# Minibinder design against mannose-1-phosphate guanylyltransferase 1

The target is bacterial mannose-1-phosphate guanylyltransferase 1.

Target sequence: MESSQNGIYLEVGKRPWGEYYVLQDEEYFKLKKIVVNPGQRLSYQYHFKRQEFWTVVKGNAVVTLEGEEHLLGYGESIFIPREAKHRIENRSSETLEFVEVQTGSYFGEDDIVRIEDDYQRD

Starting binder sequence: QELDEKEAFYLIIIVAQIIKVLVENPEEYDRSGLLRMKLSEEGGRYYLKLEFRDGRIIEVSARSADELIEKVEKELSKQ

Predicted structure:
């Protein structure tokens, strides 16, 4: 019997820009796959207690890191240090998928400071 | 070269192991200055490029993930 429609994932969530799938969730390590729909982007944000490592596994991403744009294709990764302002955007007509590895002392959403959010989520 | 589901998952595993090496010493991870990484595969051989914020580049290749990670560790321990 498959539990709660998640299959092998610990958690599946929907967002206006796409969806996410949690694969591992440990006290000091969290692993997600994130799917970004064509033309969508995540909030421009930073956080204090975690760092992130993003790897593109399908499609192409535009990552803004501290105001600089980085183009990432399949197999390319970018490191997001604590307190660095960052955003990932899918400017193409195809789905973007990337893997996010989180490390640090705390992964709660109350550590996130959102600077810009297309969907005005408070 | 055609991408498939297995290649994508293997890429994820290798990236996670490199991050684990970097995280094993959190202070070294923070000080590394790592900016970008590219991992690719051709003919059973893995190619890895690490780009740092100061412009430093490390390029290594190997036929296994373990060997690739070992080469990265060796390059990082220089100086």
């Amino acid at each position: 019997m498959e539990s709660s429609q998640n299959g092998i994932y610990l958690e599946v969530g929907k967002r206006p820009w796409g969806e996410y799938y949690v694969l591992q969730d440990e006290e000091y390590f969290k692993l997600k796959k994130i799917v970004v729909n064509p033309g969508q982007r995540l909030s421009y944000q930073y956080h204090f207690k975690r760092q992130e490592f993003w790897t593109v596994v399908k499609g192409n991403a535009v990552v803004t890191l501290e105001g600089e744009e980085h183009l990432l294709g399949y197999g390319e990764s970018i490191f997001i240090p604590r307190e660095a302002k960052h955003r990932i955007e899918n400017r193409s007509s195809e789905t973007l998928e990337f893997v996010e590895v989180q490390t640090g002392s705390y992964f709660g959403e109350d550590d996130i400071v959102r600077i810009e959010d297309d969907y005005q989520r408070d | 070269q055609e991408l498939d589901e297995k290649e994508a998952f293997y890429l994820i595993i290798i990236v996670a192991q490199i991050i684990k090496v970097l995280v094993e010493n959190p202070e070294e991870y923070d000080r590394s200055g790592l900016l970008r990484m590219k991992l690719s595969e051709e003919g059973g051989r893995y190619y890895l490029k690490l780009e740092f914020r100061d412009g430093r580049i490390i390029e290594v290749s190997a036929r296994s993930a373990d060997e690739l990670i070992e080469k990265v560790e060796k390059e990082l321990s220089k100086q």

Nothing here is measured in a lab: both the structures and the effect of each replacement are computed predictions.

## 1. Arg36Asn

If Arg36Asn is introduced into the starting binder, the first reference, binding is predicted to weaken greatly. On the binder's first strand, Arg36 forms a salt bridge with target Glu76, hydrogen-bonds to the backbone of target Leu71 and rests against target Ile78. The short, neutral asparagine probably cannot do the same, though the candidate's placement is too uncertain to assign contacts. Arg36 stays.

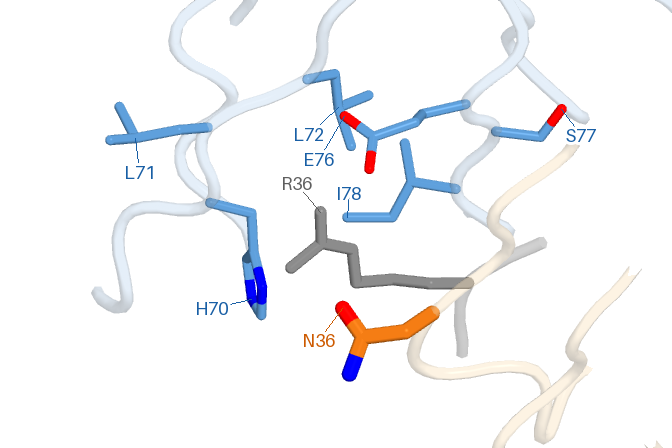
Arg36Asn laid onto the earlier pose, with the old side chain gray, the new one orange and target residues, including Leu71, Glu76 and Ile78, blue. Only one of the repeated predictions is pictured each time, with dashes for its possible hydrogen bonds; the description keeps to bonds found in a majority of the models.

## 2. Ala8Lys/Ile19Val

For Ala8Lys/Ile19Val, predicted binding shows no clear direction. Both positions lie on the binder's first helix, where Ala8 grazes target Val57 and Tyr74, and Ile19 sits against target Phe53 and Val101. Neither new residue holds a lasting contact, so the contacts do not explain the even result. The reference is unchanged.

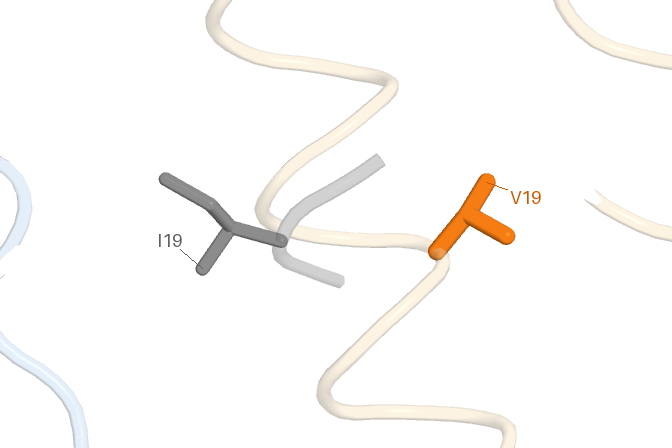
Ile19Val, with the old binder laid onto the new pose and no target residue near enough to draw.

## 3. Leu3Pro

Leu3Pro seems to enhance predicted affinity. In the binder's N-terminal loop, proline leans on target Tyr74 just as leucine does. Binder Glu2 gains a salt bridge with target Lys58, while binder Tyr29 leaves target Gln51. Proline restricts the backbone and may help position its neighbor. This candidate becomes the reference.

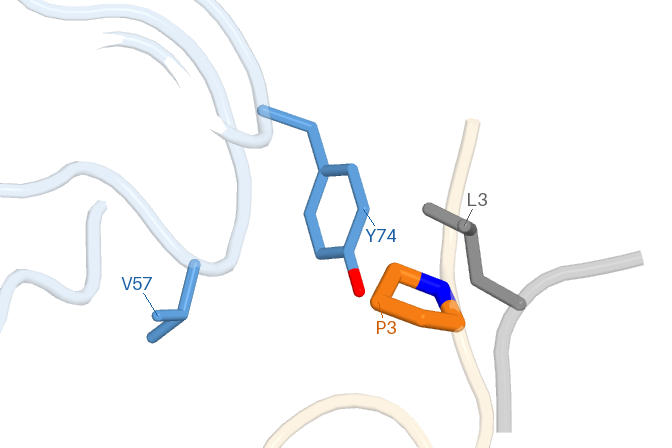
Leu3Pro beside target Val57 and Tyr74.

## 4. Ala16Val

Following Ala16Val, the target is expected to be bound far better than by the reference. Ala16, on the binder helix, has no stable partner, whereas valine reaches target Phe29, plausibly filling a hydrophobic gap.

Binder Pro26 and Glu27 also settle against target Tyr28, and Pro26 gains a backbone hydrogen bond with target Gly104. Binder Glu2 loses its salt bridge, and binder Val23 leaves target Thr103. Ala16Val joins Leu3Pro in the reference.

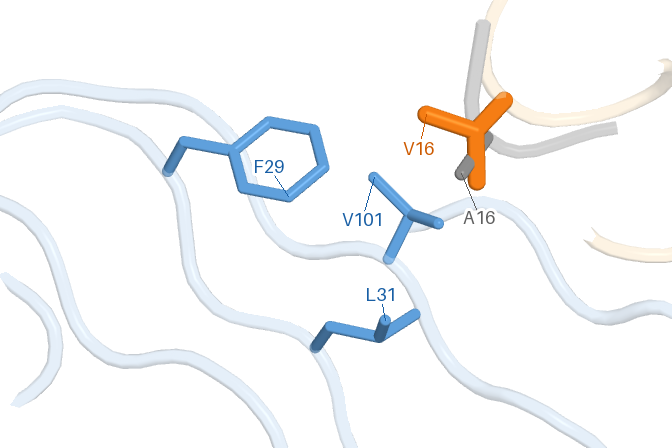
Ala16Val with target Phe29, Leu31 and Val101.

## 5. Leu35Met/Met37Leu

Built from the new reference, Leu35Met/Met37Leu is predicted to be the weaker binder. Both strand positions keep their backbone hydrogen bonds, to target Phe79 and Ser77 respectively, and Leu37 still lies against Ser77. However, Met35 lacks leucine's contact with target His70, and binder Arg36 trades its Glu76 salt bridge for a hydrogen bond to the backbone of target Ser77. Either replacement could be responsible, and neither is kept.

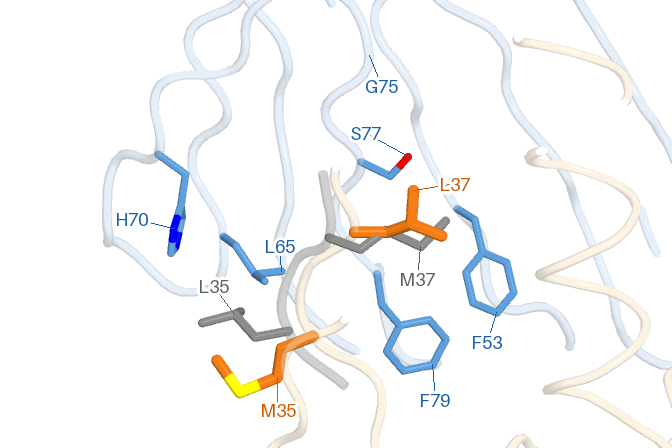
Leu35Met/Met37Leu near target Phe53, His70, Ser77 and Phe79.

## 6. Leu22Phe

If Leu22Phe is introduced, modelled binding stays about the same. Neither side chain at this binder helix position engages the target consistently, which probably explains why the ring adds nothing. Leu22 is retained.

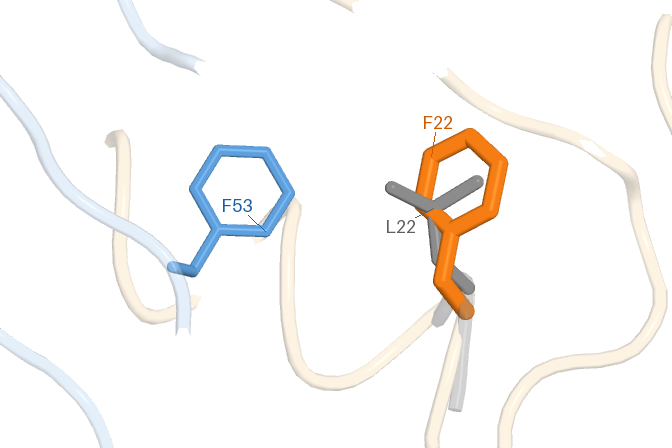
Leu22Phe with target Phe53.

## 7. Ala8Lys

For Ala8Lys alone, predicted binding is essentially level. Binder Ala8 has a backbone hydrogen bond to target Tyr74 in this reference, while lysine instead forms a salt bridge with target Glu97. Target Val57 also switches partners, from binder Ile12 to Leu11. These exchanges may simply cancel, and the reference stands.

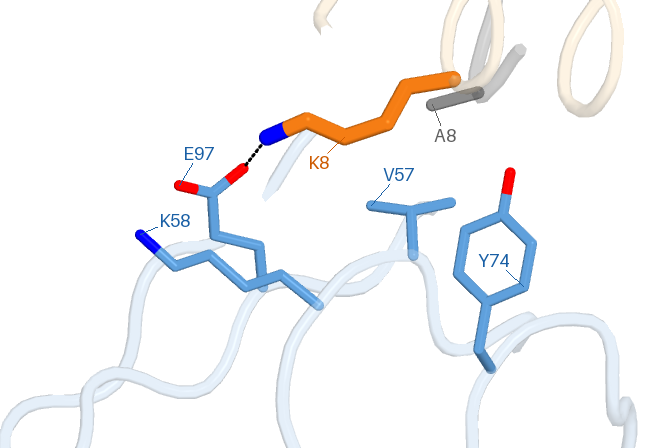
Ala8Lys among target Val57, Lys58, Tyr74 and Glu97.

## 8. Leu39His

Leu39His seems to diminish computed affinity. This binder strand position keeps its backbone hydrogen bond with target Gly75. Farther away, binder Pro26 and Glu27 lose their hold on the target's Tyr28 and Gly104 region, although binder Val23 regains target Thr103. The more polar histidine may alter how the binder sits, but the local contacts do not show how. Leu39 stays.

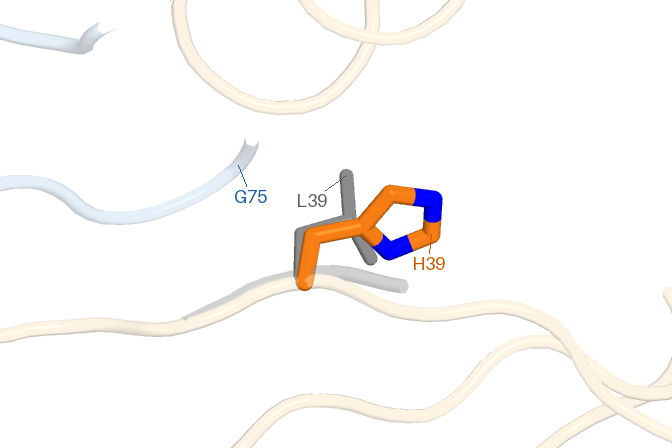
Leu39His next to target Gly75.

## 9. Leu11Phe/Arg36Val

Following Leu11Phe/Arg36Val, the target is predicted to be bound far worse than by the reference. On the binder helix, Phe11 covers target Tyr74 and Gly75 as leucine does. On the strand, Val36 still meets target Ile78 but cannot make arginine's bonds to Glu76 and Leu71. That loss is the likelier cause, though the pairing leaves a cost from Phe11 possible. Both replacements are dropped.

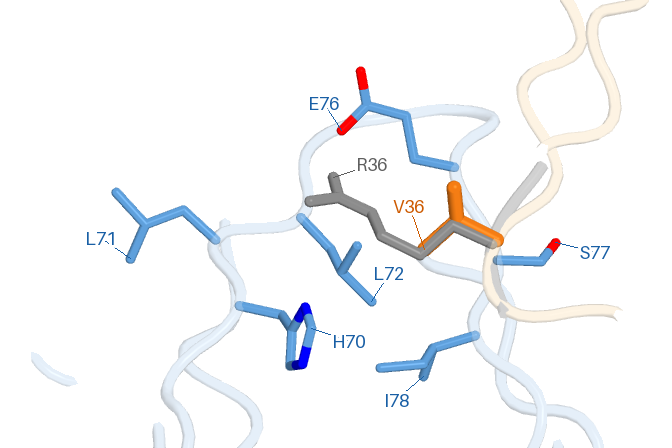
Arg36Val with target Leu71, Glu76 and Ile78.

## 10. Lys20Tyr/Arg53Lys

The Lys20Tyr/Arg53Lys candidate is modelled as neither clearly stronger nor weaker than the reference. At binder helix position 20, tyrosine takes over lysine's contact with target Phe29. In a binder loop, Arg53 only brushes target Leu65, Phe79 and Pro81, and Lys53 brushes just Pro81. A preserved contact and a peripheral change fit the even outcome. Neither is carried forward.

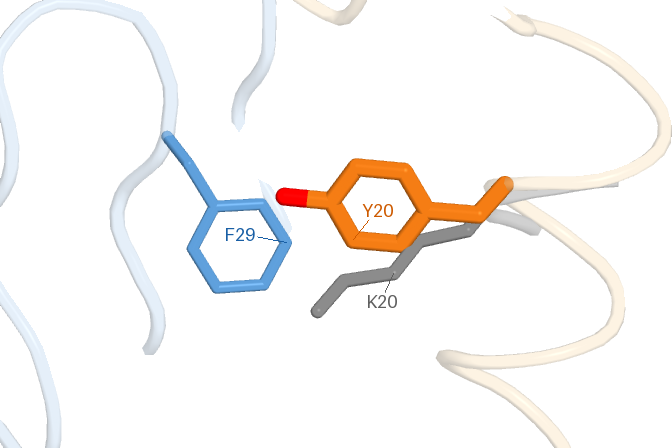
Lys20Tyr beside target Phe29.

## 11. Arg36Ala

If Arg36Ala is introduced, binding is expected to weaken sharply. Alanine gives up the contacts with target Leu71, Glu76 and Ile78 and merely skims Ser77. Binder Lys38 picks up a salt bridge with Glu76, evidently without making up the loss. Together with the asparagine and valine candidates, this suggests that position 36 needs arginine's reach and its charged, hydrogen-bonding tip. The reference keeps Arg36.

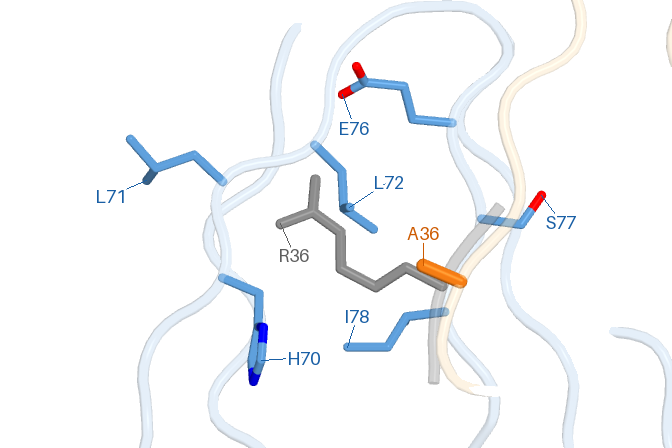
Arg36Ala with target Leu71, Glu76, Ser77 and Ile78.

## 12. Glu7Arg

For Glu7Arg, predicted binding moves neither up nor down appreciably. Both residues make only glancing contact from the binder helix to target Tyr74, so charge here appears to matter little. Binder Val16 adds a contact with target Leu31 without evident benefit. The reference is unchanged.

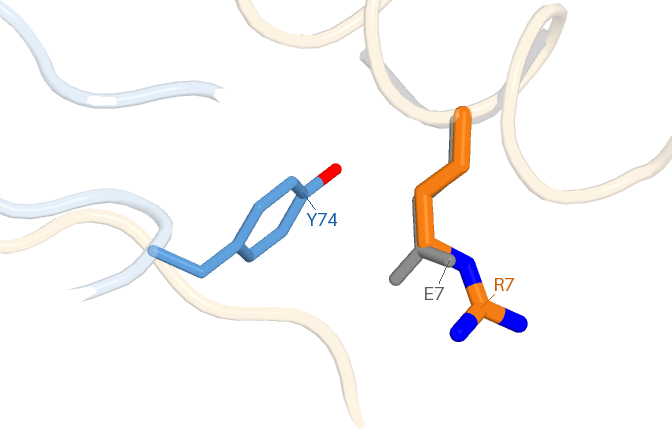
Glu7Arg near target Tyr74.

## 13. Leu35Trp/Met37Tyr

Leu35Trp/Met37Tyr seems to diminish predicted affinity greatly. Backbone pairing along the binder strand survives, and Tyr37 adds packing against target Phe53 and Thr55, plus hydrogen bonds to Thr55 and Ser77. Yet Trp35 loses target His70, and binder Asp30 loses target Gln51 and Phe79. Two bulky rings may gain local contacts at the expense of the overall fit. Neither is kept.

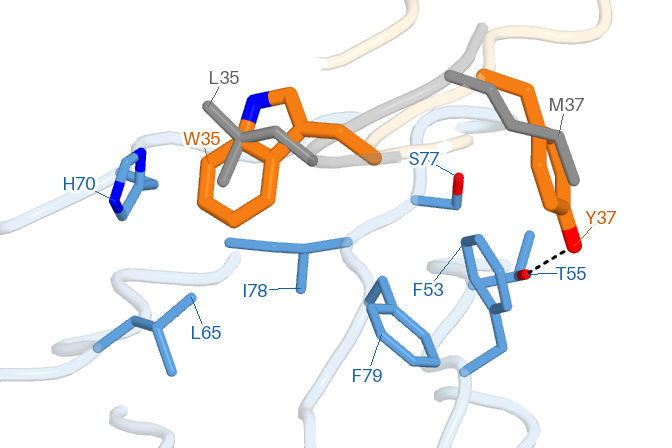
Leu35Trp/Met37Tyr among target Phe53, Thr55, His70, Ser77 and Phe79.

## 14. Met37Ala

Following Met37Ala, the target is expected to be bound much less well than by the reference. Alanine preserves the backbone hydrogen bond with target Ser77 but loses methionine's packing there. Binder Lys20 also leaves target Phe29, and binder Pro26 leaves target Tyr28 and Gly104. Backbone pairing alone thus appears insufficient, and the long, flexible methionine may help seat the binder. Met37 stays.

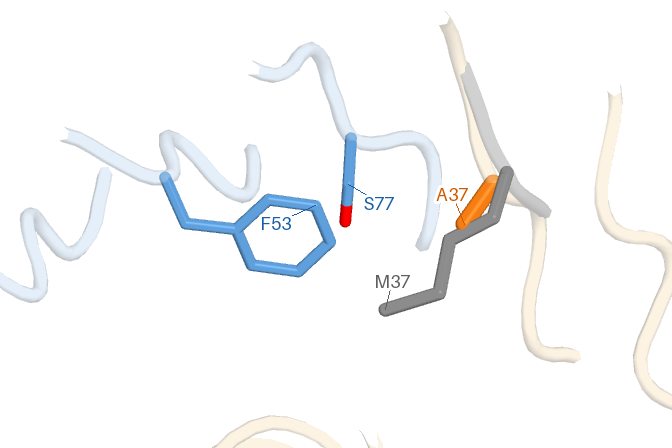
Met37Ala with target Phe53 and Ser77.

## 15. Val15Ala/Glu27Lys

Built from the reference, Val15Ala/Glu27Lys is predicted to be by far the weaker binder. Val15 on the binder helix rests on target Thr55, and Glu27 in the following loop rests on target Tyr28. Neither new residue keeps a stable contact, and binder Lys20 and Pro26 lose theirs too. Removing hydrophobic bulk from the helix face is a plausible cause, but Val15Ala is not tested alone. The pair is discarded.

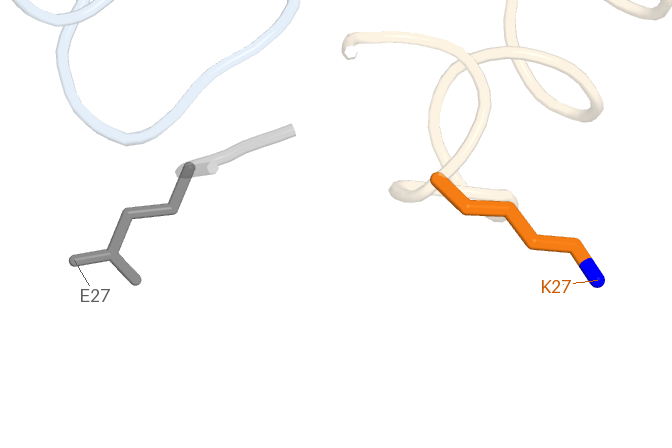
Glu27Lys, with the old binder laid onto the new pose and no target residue within drawing range.

## 16. Ile19Phe/Asp30Val

If Ile19Phe/Asp30Val is introduced, computed binding weakens greatly. Binder Phe19 keeps isoleucine's contacts with target Phe53 and Val101 and extends to Phe79 and Thr103. In the binder loop, Val30 loses aspartate's backbone hydrogen bond to target Gln51 and its contact with Phe79, and binder Pro26 and Glu27 also disengage. Crowding by the ring, loss of a loop anchor or both could be responsible. The reference stands.

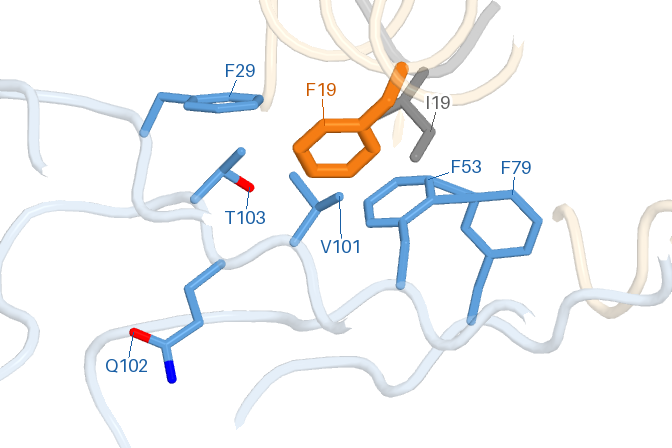
Ile19Phe among target Phe53, Phe79, Val101 and Thr103.

## 17. Ile19Val/Glu27Lys

For Ile19Val/Glu27Lys, the direction of predicted binding is upward. Binder Val19 retains target Phe53 and Val101, while Lys27 gives up glutamate's contact with target Tyr28. In the binder loop, Pro26 also leaves target Tyr28 and Gly104, and Tyr29 leaves target Arg82. Along the helix, however, binder Val15 and Leu22 gain target Phe53, and Val16 gains target Leu31.

The smaller valine may let the helix settle more snugly. Neither replacement can take sole credit, since each appears earlier with another partner and no gain. This candidate becomes the reference.

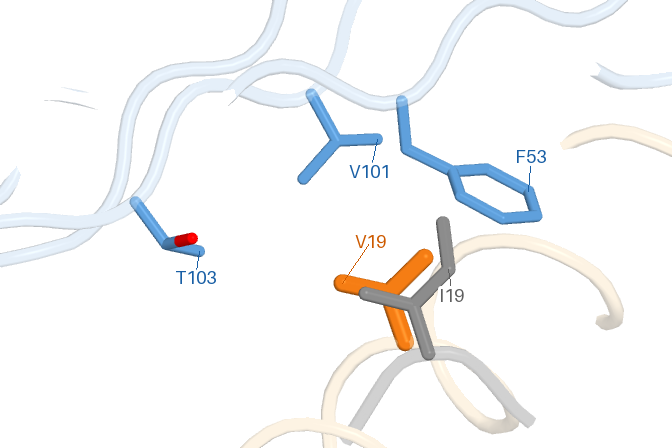
Ile19Val with target Phe53, Val101 and Thr103.

## The resulting design

The best design overall is candidate 17, which carries Leu3Pro/Ala16Val/Ile19Val/Glu27Lys. It is predicted to bind far better than the starting binder, with a confidently modelled interface.

Final binder sequence: QEPDEKEAFYLIIIVVQIVKVLVENPKEYDRSGLLRMKLSEEGGRYYLKLEFRDGRIIEVSARSADELIEKVEKELSKQ

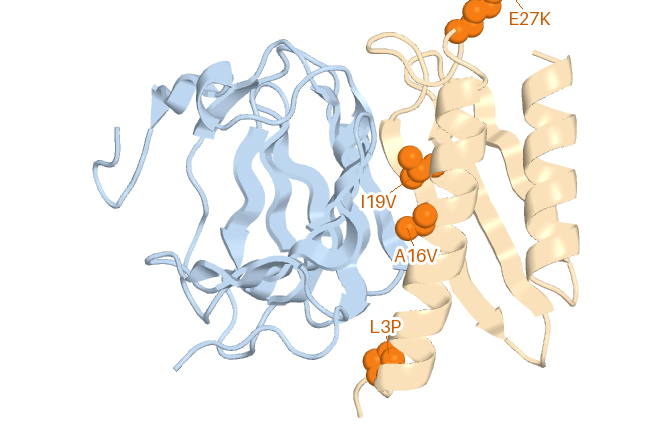
The whole final complex, with the target pale blue, the binder pale orange and side chains that differ from the start as orange spheres.

## What the target wants from a binder

The predictions favor a helix that presents modestly sized aliphatic side chains to the target's largely hydrophobic sheet. Binder Leu11 covers target Tyr74 and Gly75, and binder Ile12 covers Val57 and Val99. Binder valines at 15, 16 and 19 together meet target Phe29, Leu31, Phe53, Thr55 and Val101. Valine in place of alanine at 16 gives the clearest single gain.

They also favor a binder strand whose backbone at positions 35, 37 and 39 pairs with target Phe79, Ser77 and Gly75, with leucine, methionine and leucine the best side chains tried. Binder position 36 calls for arginine, which in the final design still reaches target Leu71 and Ile78, although its Glu76 salt bridge is absent.

The predictions disfavor shortening binder Arg36, trimming Met37 to alanine and placing histidine at 39. Aromatic rings at both 35 and 37 also fare poorly, as do the pairs containing Val15Ala or Ile19Phe/Asp30Val. The replacements tried at binder positions 7, 8, 20, 22 and 53 make little difference. Overall, side chains that fit while preserving the strand's polar contacts appear to serve better than added bulk.